# Shaping an antibody Fv against ketohydroxyglutarate aldolase

The target is ketohydroxyglutarate aldolase from Cyanophyceae: MAKVNLTVSVADSHLDRILDVAEGLRAAGLQVQQIMDAIGVIIGTCEAEQVGALSQVAGVAHIEKAQGFQLQPPDSPIQ

The starting Fv, numbered sequentially along each chain: VH: EVQLVESGGGLVQPGGSLRLSCAASEFTYGIYVSSWVRQAPGKGLEWVSVIITEERTRYADSVKGRFTISRDSSKNTLYLQMNSLRAEDTAVYYCARLDLLDLQEYWGQGTLVTVSS VL: DIQMTQPPSPLFASVGDRVTITCRASQSIGSYYAWYQQKPGKAPKLLIYKDNTLQSGVPSRFSGSGSETEFTLTISSLQPDDFATYYCQQMYKLPMTFGQGTKVEIK

All structures and binding effects described here are computed predictions, not measurements.

## The antigen-binding loops

Design 1 combines heavy-chain G30L with light-chain L94P and ranks about level with the start, which is retained. Leucine adds bulk to CDR-H1 and proline restricts the CDR-L3 backbone, but neither Fv can be placed reliably on the target.

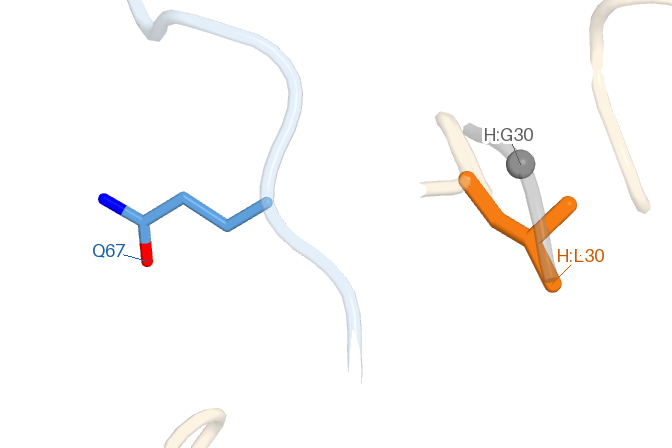
Heavy-chain G30L near target Q67, with the old residue gray, the new one orange and target residues blue. Here and below, any dashes link polar atoms that lie close in one sampled model; the discussion ignores those that don't recur across predictions.

Design 2 carries heavy-chain I52T, D99I and D102E, and no real change is predicted. CDR-H2 becomes more polar and CDR-H3 loses a charge, yet the binding mode remains uncertain.

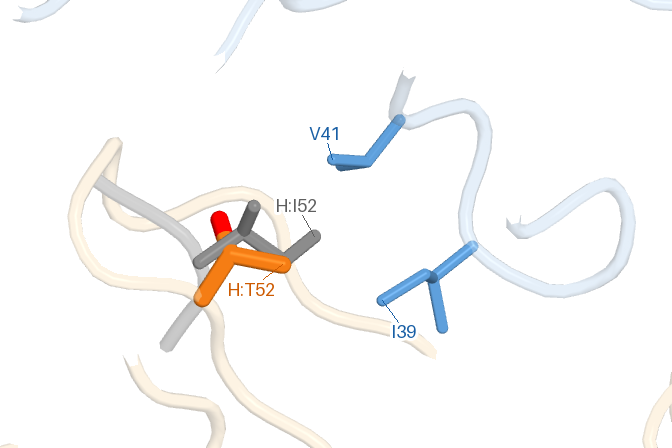
Heavy-chain I52T with target I39 and V41.

In design 3, heavy-chain I31V, I52Y and L100R are expected to hurt. Each heavy-chain loop has an aliphatic side chain altered, but without trustworthy contacts the loss cannot be explained.

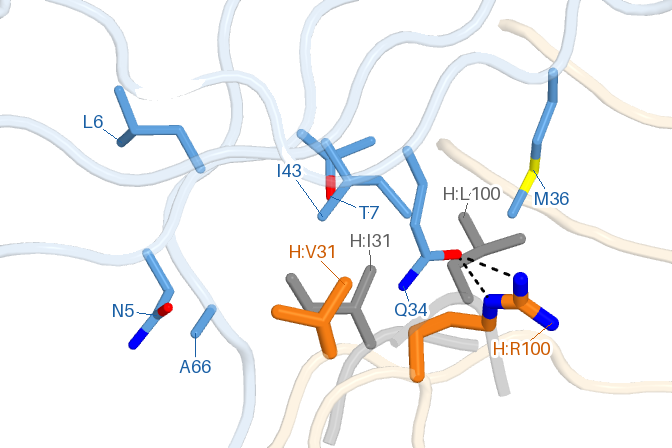
Heavy-chain L100R and I31V among target residues including N5, M36 and I43.

Design 4 introduces heavy-chain D99S and L103V with light-chain S56Y, and ranks much like the start. These changes to CDR-H3 and CDR-L2 leave the docking unresolved, and the starting Fv remains the best design so far.

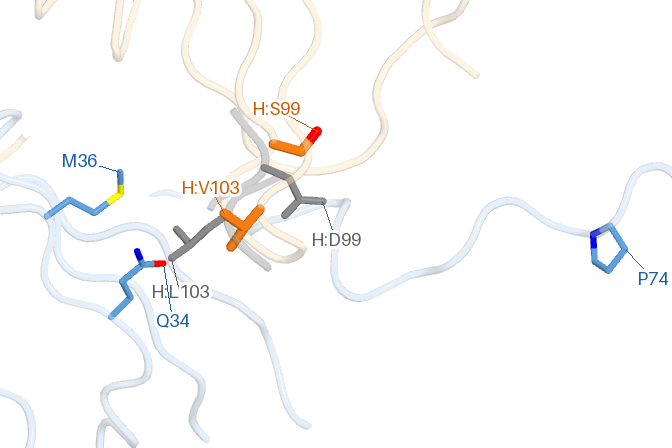
Heavy-chain L103V and D99S with target Q34, M36 and P74.

Design 5 pairs heavy-chain Y29E with light-chain Y32E and ranks far better. A credible binding mode emerges. Heavy-chain E29, in CDR-H1, rests against target F69, while light-chain E32, in CDR-L1, hydrogen-bonds to the backbone of target D37. That also brings two negative charges together, so charge matching is an unlikely explanation. Removing bulky rings may let the loops settle, although neither substitution can be credited alone. Both are carried forward.

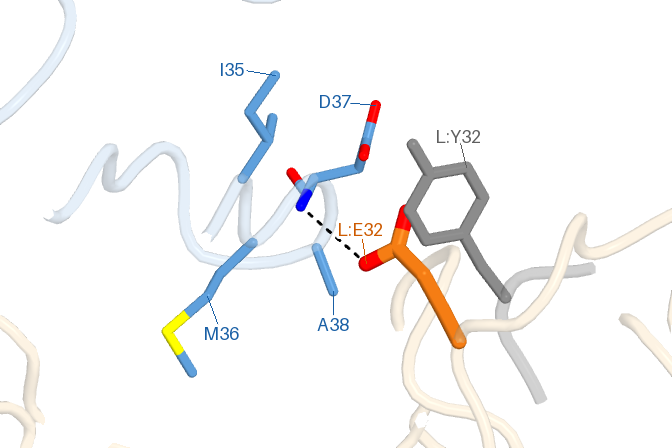
Light-chain Y32E beside target I35, M36, D37 and A38.

## CDR-H2 and the loops around it

Design 6, with heavy-chain R56K and light-chain Y92F, is predicted to impair binding. Heavy-chain R56, in CDR-H2, hydrogen-bonds to the backbone of target V10, I39 and G40 and forms a salt bridge with D12. The Fv shifts, and lysine keeps only the I39 bond while lying against target V41. In CDR-L3, light-chain Y92 contacts target D37 and makes a backbone hydrogen bond with A38, whereas phenylalanine merely grazes both. Lysine's single amine probably cannot replace arginine's broad guanidinium group, but either substitution could contribute, and both are dropped.

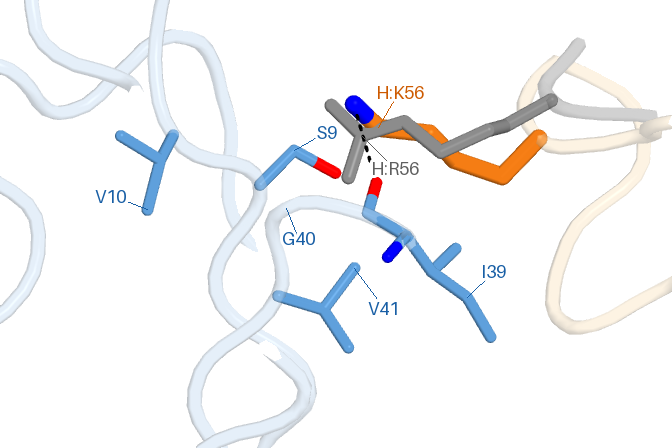
Heavy-chain R56K with target V10, I39, G40 and V41, the old binder superimposed on the new pose.

Design 7 makes heavy-chain V33A, I52V and E55R, which together are expected to help. Heavy-chain position 33 gives up target I39 and just brushes M36, position 52 stays against I39, and position 55 has no lasting contact before or after. As the Fv repositions, heavy-chain I31 trades target T7 for I43, and heavy-chain T53 reaches target T7 and E64. Heavy-chain R56 and R58 lose their salt bridges to target D12, so those appear dispensable. Smaller side chains may allow a better overall fit. All three substitutions enter the best design so far.

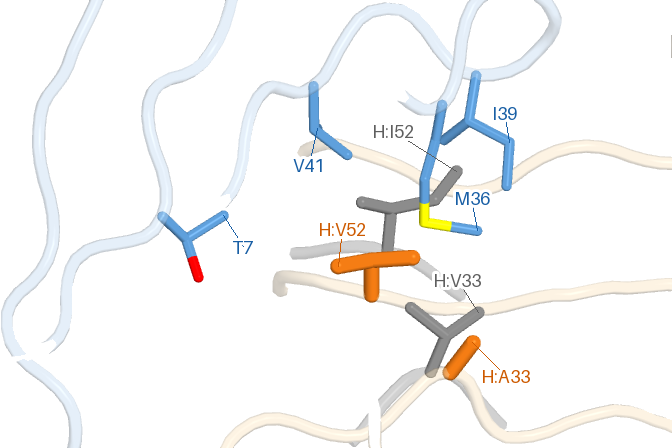
Heavy-chain I52V and V33A with target T7, M36, I39 and V41, the old binder superimposed on the new pose.

Design 8 takes light-chain Y92F alone, with little predicted effect. Either ring only skims target A38, so the hydroxyl seems unimportant here, and tyrosine stays. This points toward heavy-chain R56K as the problem in design 6, although the Fv sits differently there.

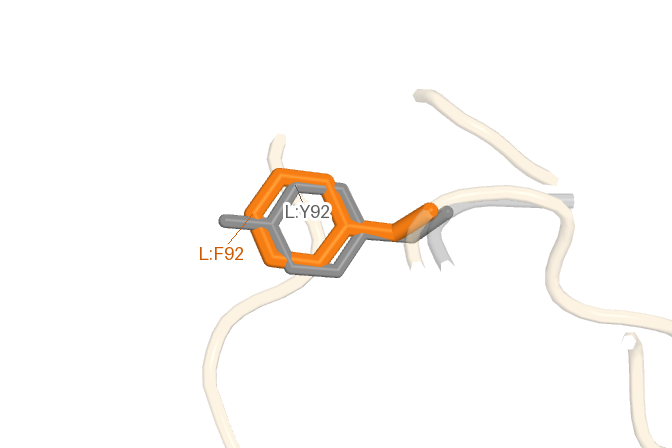
Light-chain Y92F, with no target residue near enough to draw.

Design 9, heavy-chain Q104E, leaves the ranking essentially unchanged and is not kept. Neither side chain at this CDR-H3 position engages the target consistently, which probably makes the added charge immaterial.

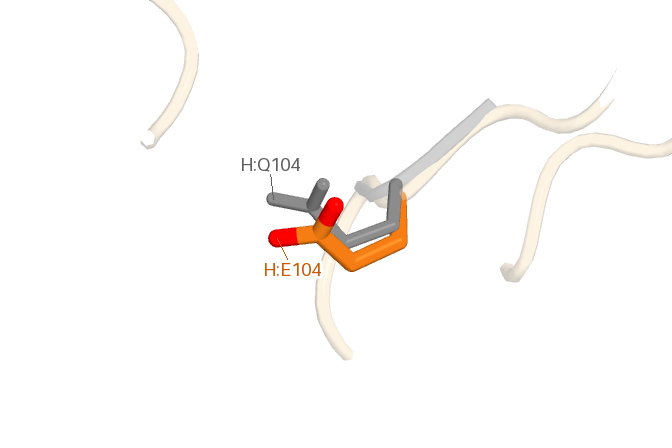
Heavy-chain Q104E, with no target residue in drawing range.

In design 10, heavy-chain V50I is predicted to be neutral. Both side chains press on target I39 from CDR-H2. The extra methylene finds no new partner, and valine is retained.

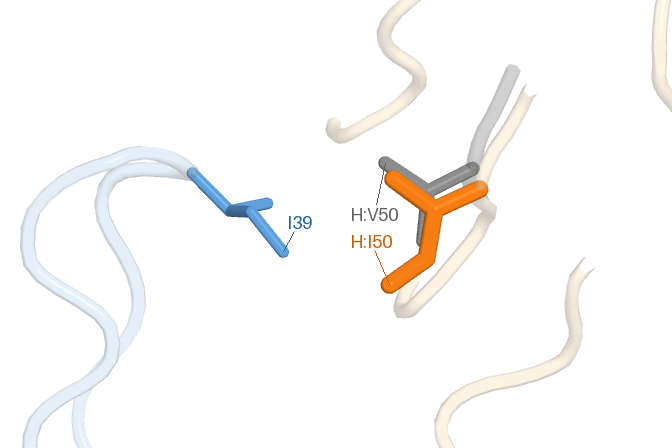
Heavy-chain V50I beside target I39.

Design 11 introduces heavy-chain R56W and ranks far worse. Arginine lies across target S9, I39 and V41 while hydrogen-bonding to the backbone of V10 and G40. Tryptophan contacts S9, V10 and H62 and bonds to the I39 backbone instead. The Fv shifts, and heavy-chain R58 loses its hold on target I39, though it regains the D12 salt bridge. A rigid indole with a single donor apparently cannot reproduce arginine's reach and bonding pattern.

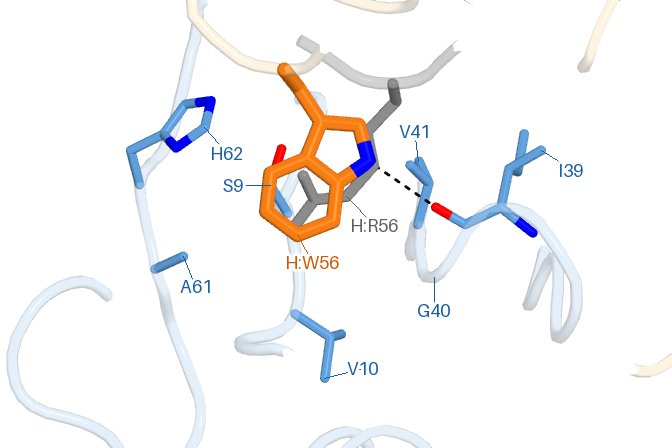
Heavy-chain R56W among target S9, V10, I39, G40 and H62.

## CDR-H1 and CDR-H2 along the target surface

In design 12, heavy-chain T53K is expected to hurt. Lysine touches target T7 and E64, as threonine does, but forms no salt bridge with E64. Elsewhere, heavy-chain I31 loses target L6 and heavy-chain L101 loses target N5. The longer side chain may disturb how the neighboring loops meet this strand.

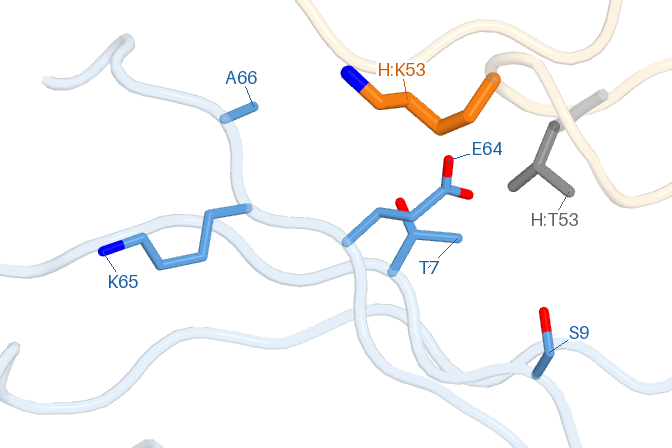
Heavy-chain T53K near target T7, S9 and E64.

Design 13 reverses a charge with heavy-chain E29K and ranks about the same. Both residues lean on target G68, suggesting that this site has no particular need for a negative charge. Glutamate remains.

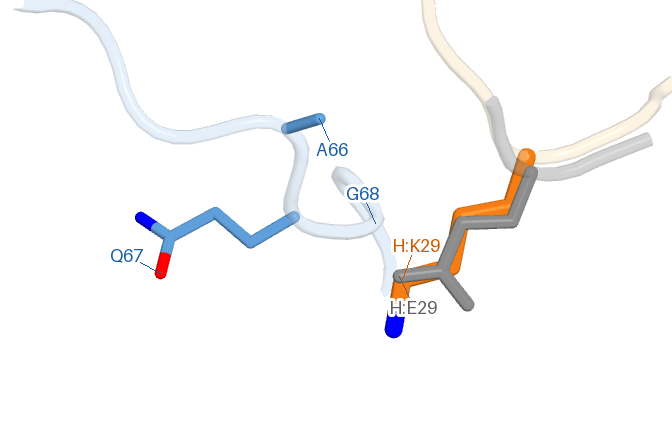
Heavy-chain E29K alongside target A66, Q67 and G68.

Heavy-chain V50E, in design 14, is predicted to impair binding. Contact with target I39 persists, but it now puts a charged residue against a hydrocarbon side chain. Since valine and isoleucine are both tolerated, the likely cost is stripping water from the carboxylate. Light-chain E32 also moves close to the like-charged target D37.

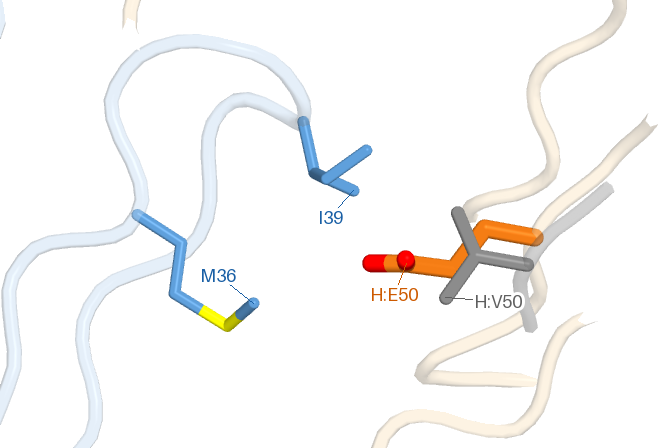
Heavy-chain V50E with target M36 and I39.

Design 15 combines heavy-chain T53N with light-chain L94V, for no appreciable change in rank. Asparagine hydrogen-bonds to target T7 and S9 and keeps threonine's contact with E64, while valine meets target A38 as leucine does. Heavy-chain E54 approaches target E64, and that repulsion may offset the new bonds. The pair is not adopted.

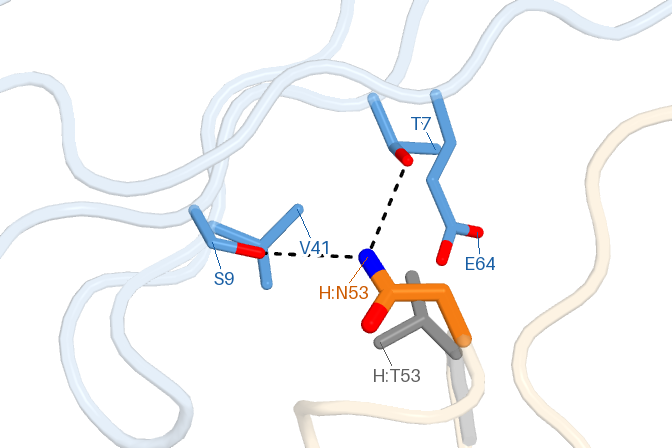
Heavy-chain T53N with target T7, S9, V41 and E64.

Design 16 makes heavy-chain R56Y and R58H, and a large loss of binding is predicted. Tyrosine covers much the same surface as arginine but exchanges the backbone bonds to target V10 and G40 for one to I39. Heavy-chain R58 both contacts target I39 and bonds to its backbone, whereas histidine hardly reaches it. Disruption of this backbone recognition is the probable cause, though the share of each substitution is unknown.

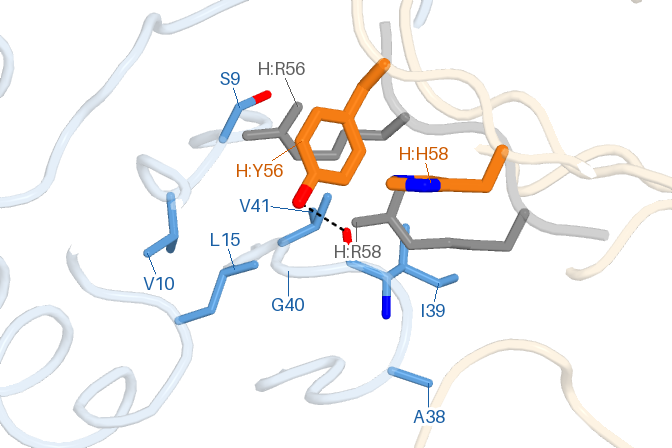
Heavy-chain R56Y and R58H around target S9, V10, I39, G40 and V41.

## The edges of the interface

In design 17, heavy-chain F27E is expected neither to help nor to hurt. This CDR-H1 position makes no persistent target contact as either residue, which may explain why so different a side chain is tolerated. Design 7 is still the best design so far.

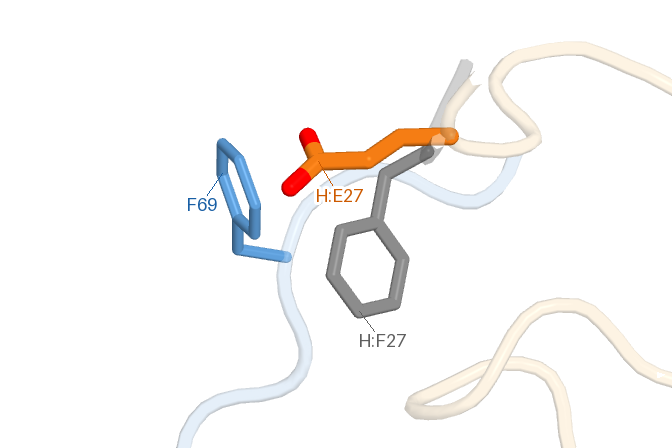
Heavy-chain F27E with target F69.

Design 18 makes light-chain L94V alone and is predicted to improve binding. Valine preserves the contact with target A38, and nearby light-chain M96 now settles against target I39. The shorter side chain may let CDR-L3 fit more closely. By comparison, heavy-chain T53N appears to cancel this benefit in design 15. The valine is kept.

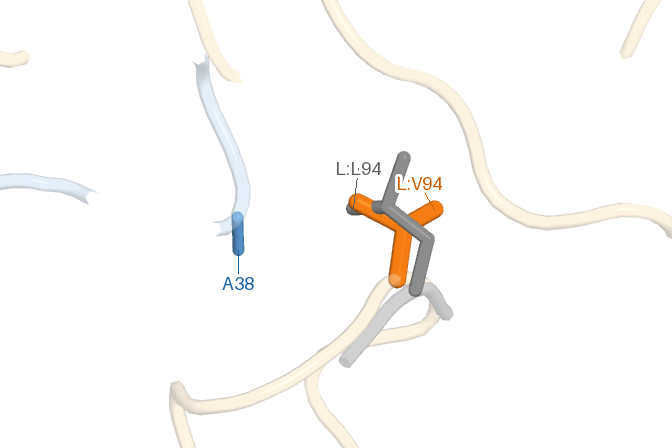
Light-chain L94V beside target A38.

## The interface as a whole

Design 18 is the best overall and ranks far better than the start, with moderate confidence in its predicted interface. It carries heavy-chain Y29E, V33A, I52V and E55R, and light-chain Y32E and L94V.

Its sequence: VH: EVQLVESGGGLVQPGGSLRLSCAASEFTEGIYASSWVRQAPGKGLEWVSVIVTERRTRYADSVKGRFTISRDSSKNTLYLQMNSLRAEDTAVYYCARLDLLDLQEYWGQGTLVTVSS VL: DIQMTQPPSPLFASVGDRVTITCRASQSIGSEYAWYQQKPGKAPKLLIYKDNTLQSGVPSRFSGSGSETEFTLTISSLQPDDFATYYCQQMYKVPMTFGQGTKVEIK

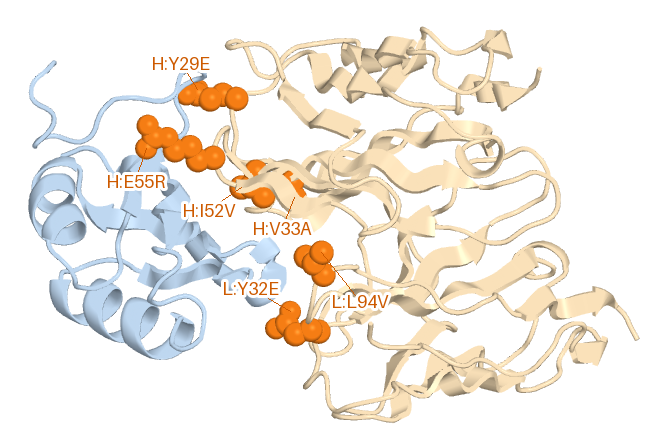
The final complex, with the target pale blue, the binder pale orange and side chains that differ from the start as orange spheres.

The predictions favor compact, nonpolar packing around target A38 and I39, supplied by heavy-chain V50 and V52 and light-chain V94 and M96. They also favor arginine at heavy-chain 56, bonding to the backbone of target V10 and G40, and probably at heavy-chain 58, bonding to that of A38 and I39.

Along the target's strands, the modelled interface uses aliphatic side chains: heavy-chain I31 and L100 meet target I43, and heavy-chain L101 meets target N5. Small heavy-chain T53 sits against target T7, and heavy-chain framework residues R71 and K75 form salt bridges with target E64. Of these, only position 53 is varied on its own.

The predictions argue against aromatic replacements at heavy-chain 56, a carboxylate at heavy-chain 50 and a long lysine at heavy-chain 53. Charge changes at heavy-chain 27, 29 and 104 are expected to matter little once the Fv is seated.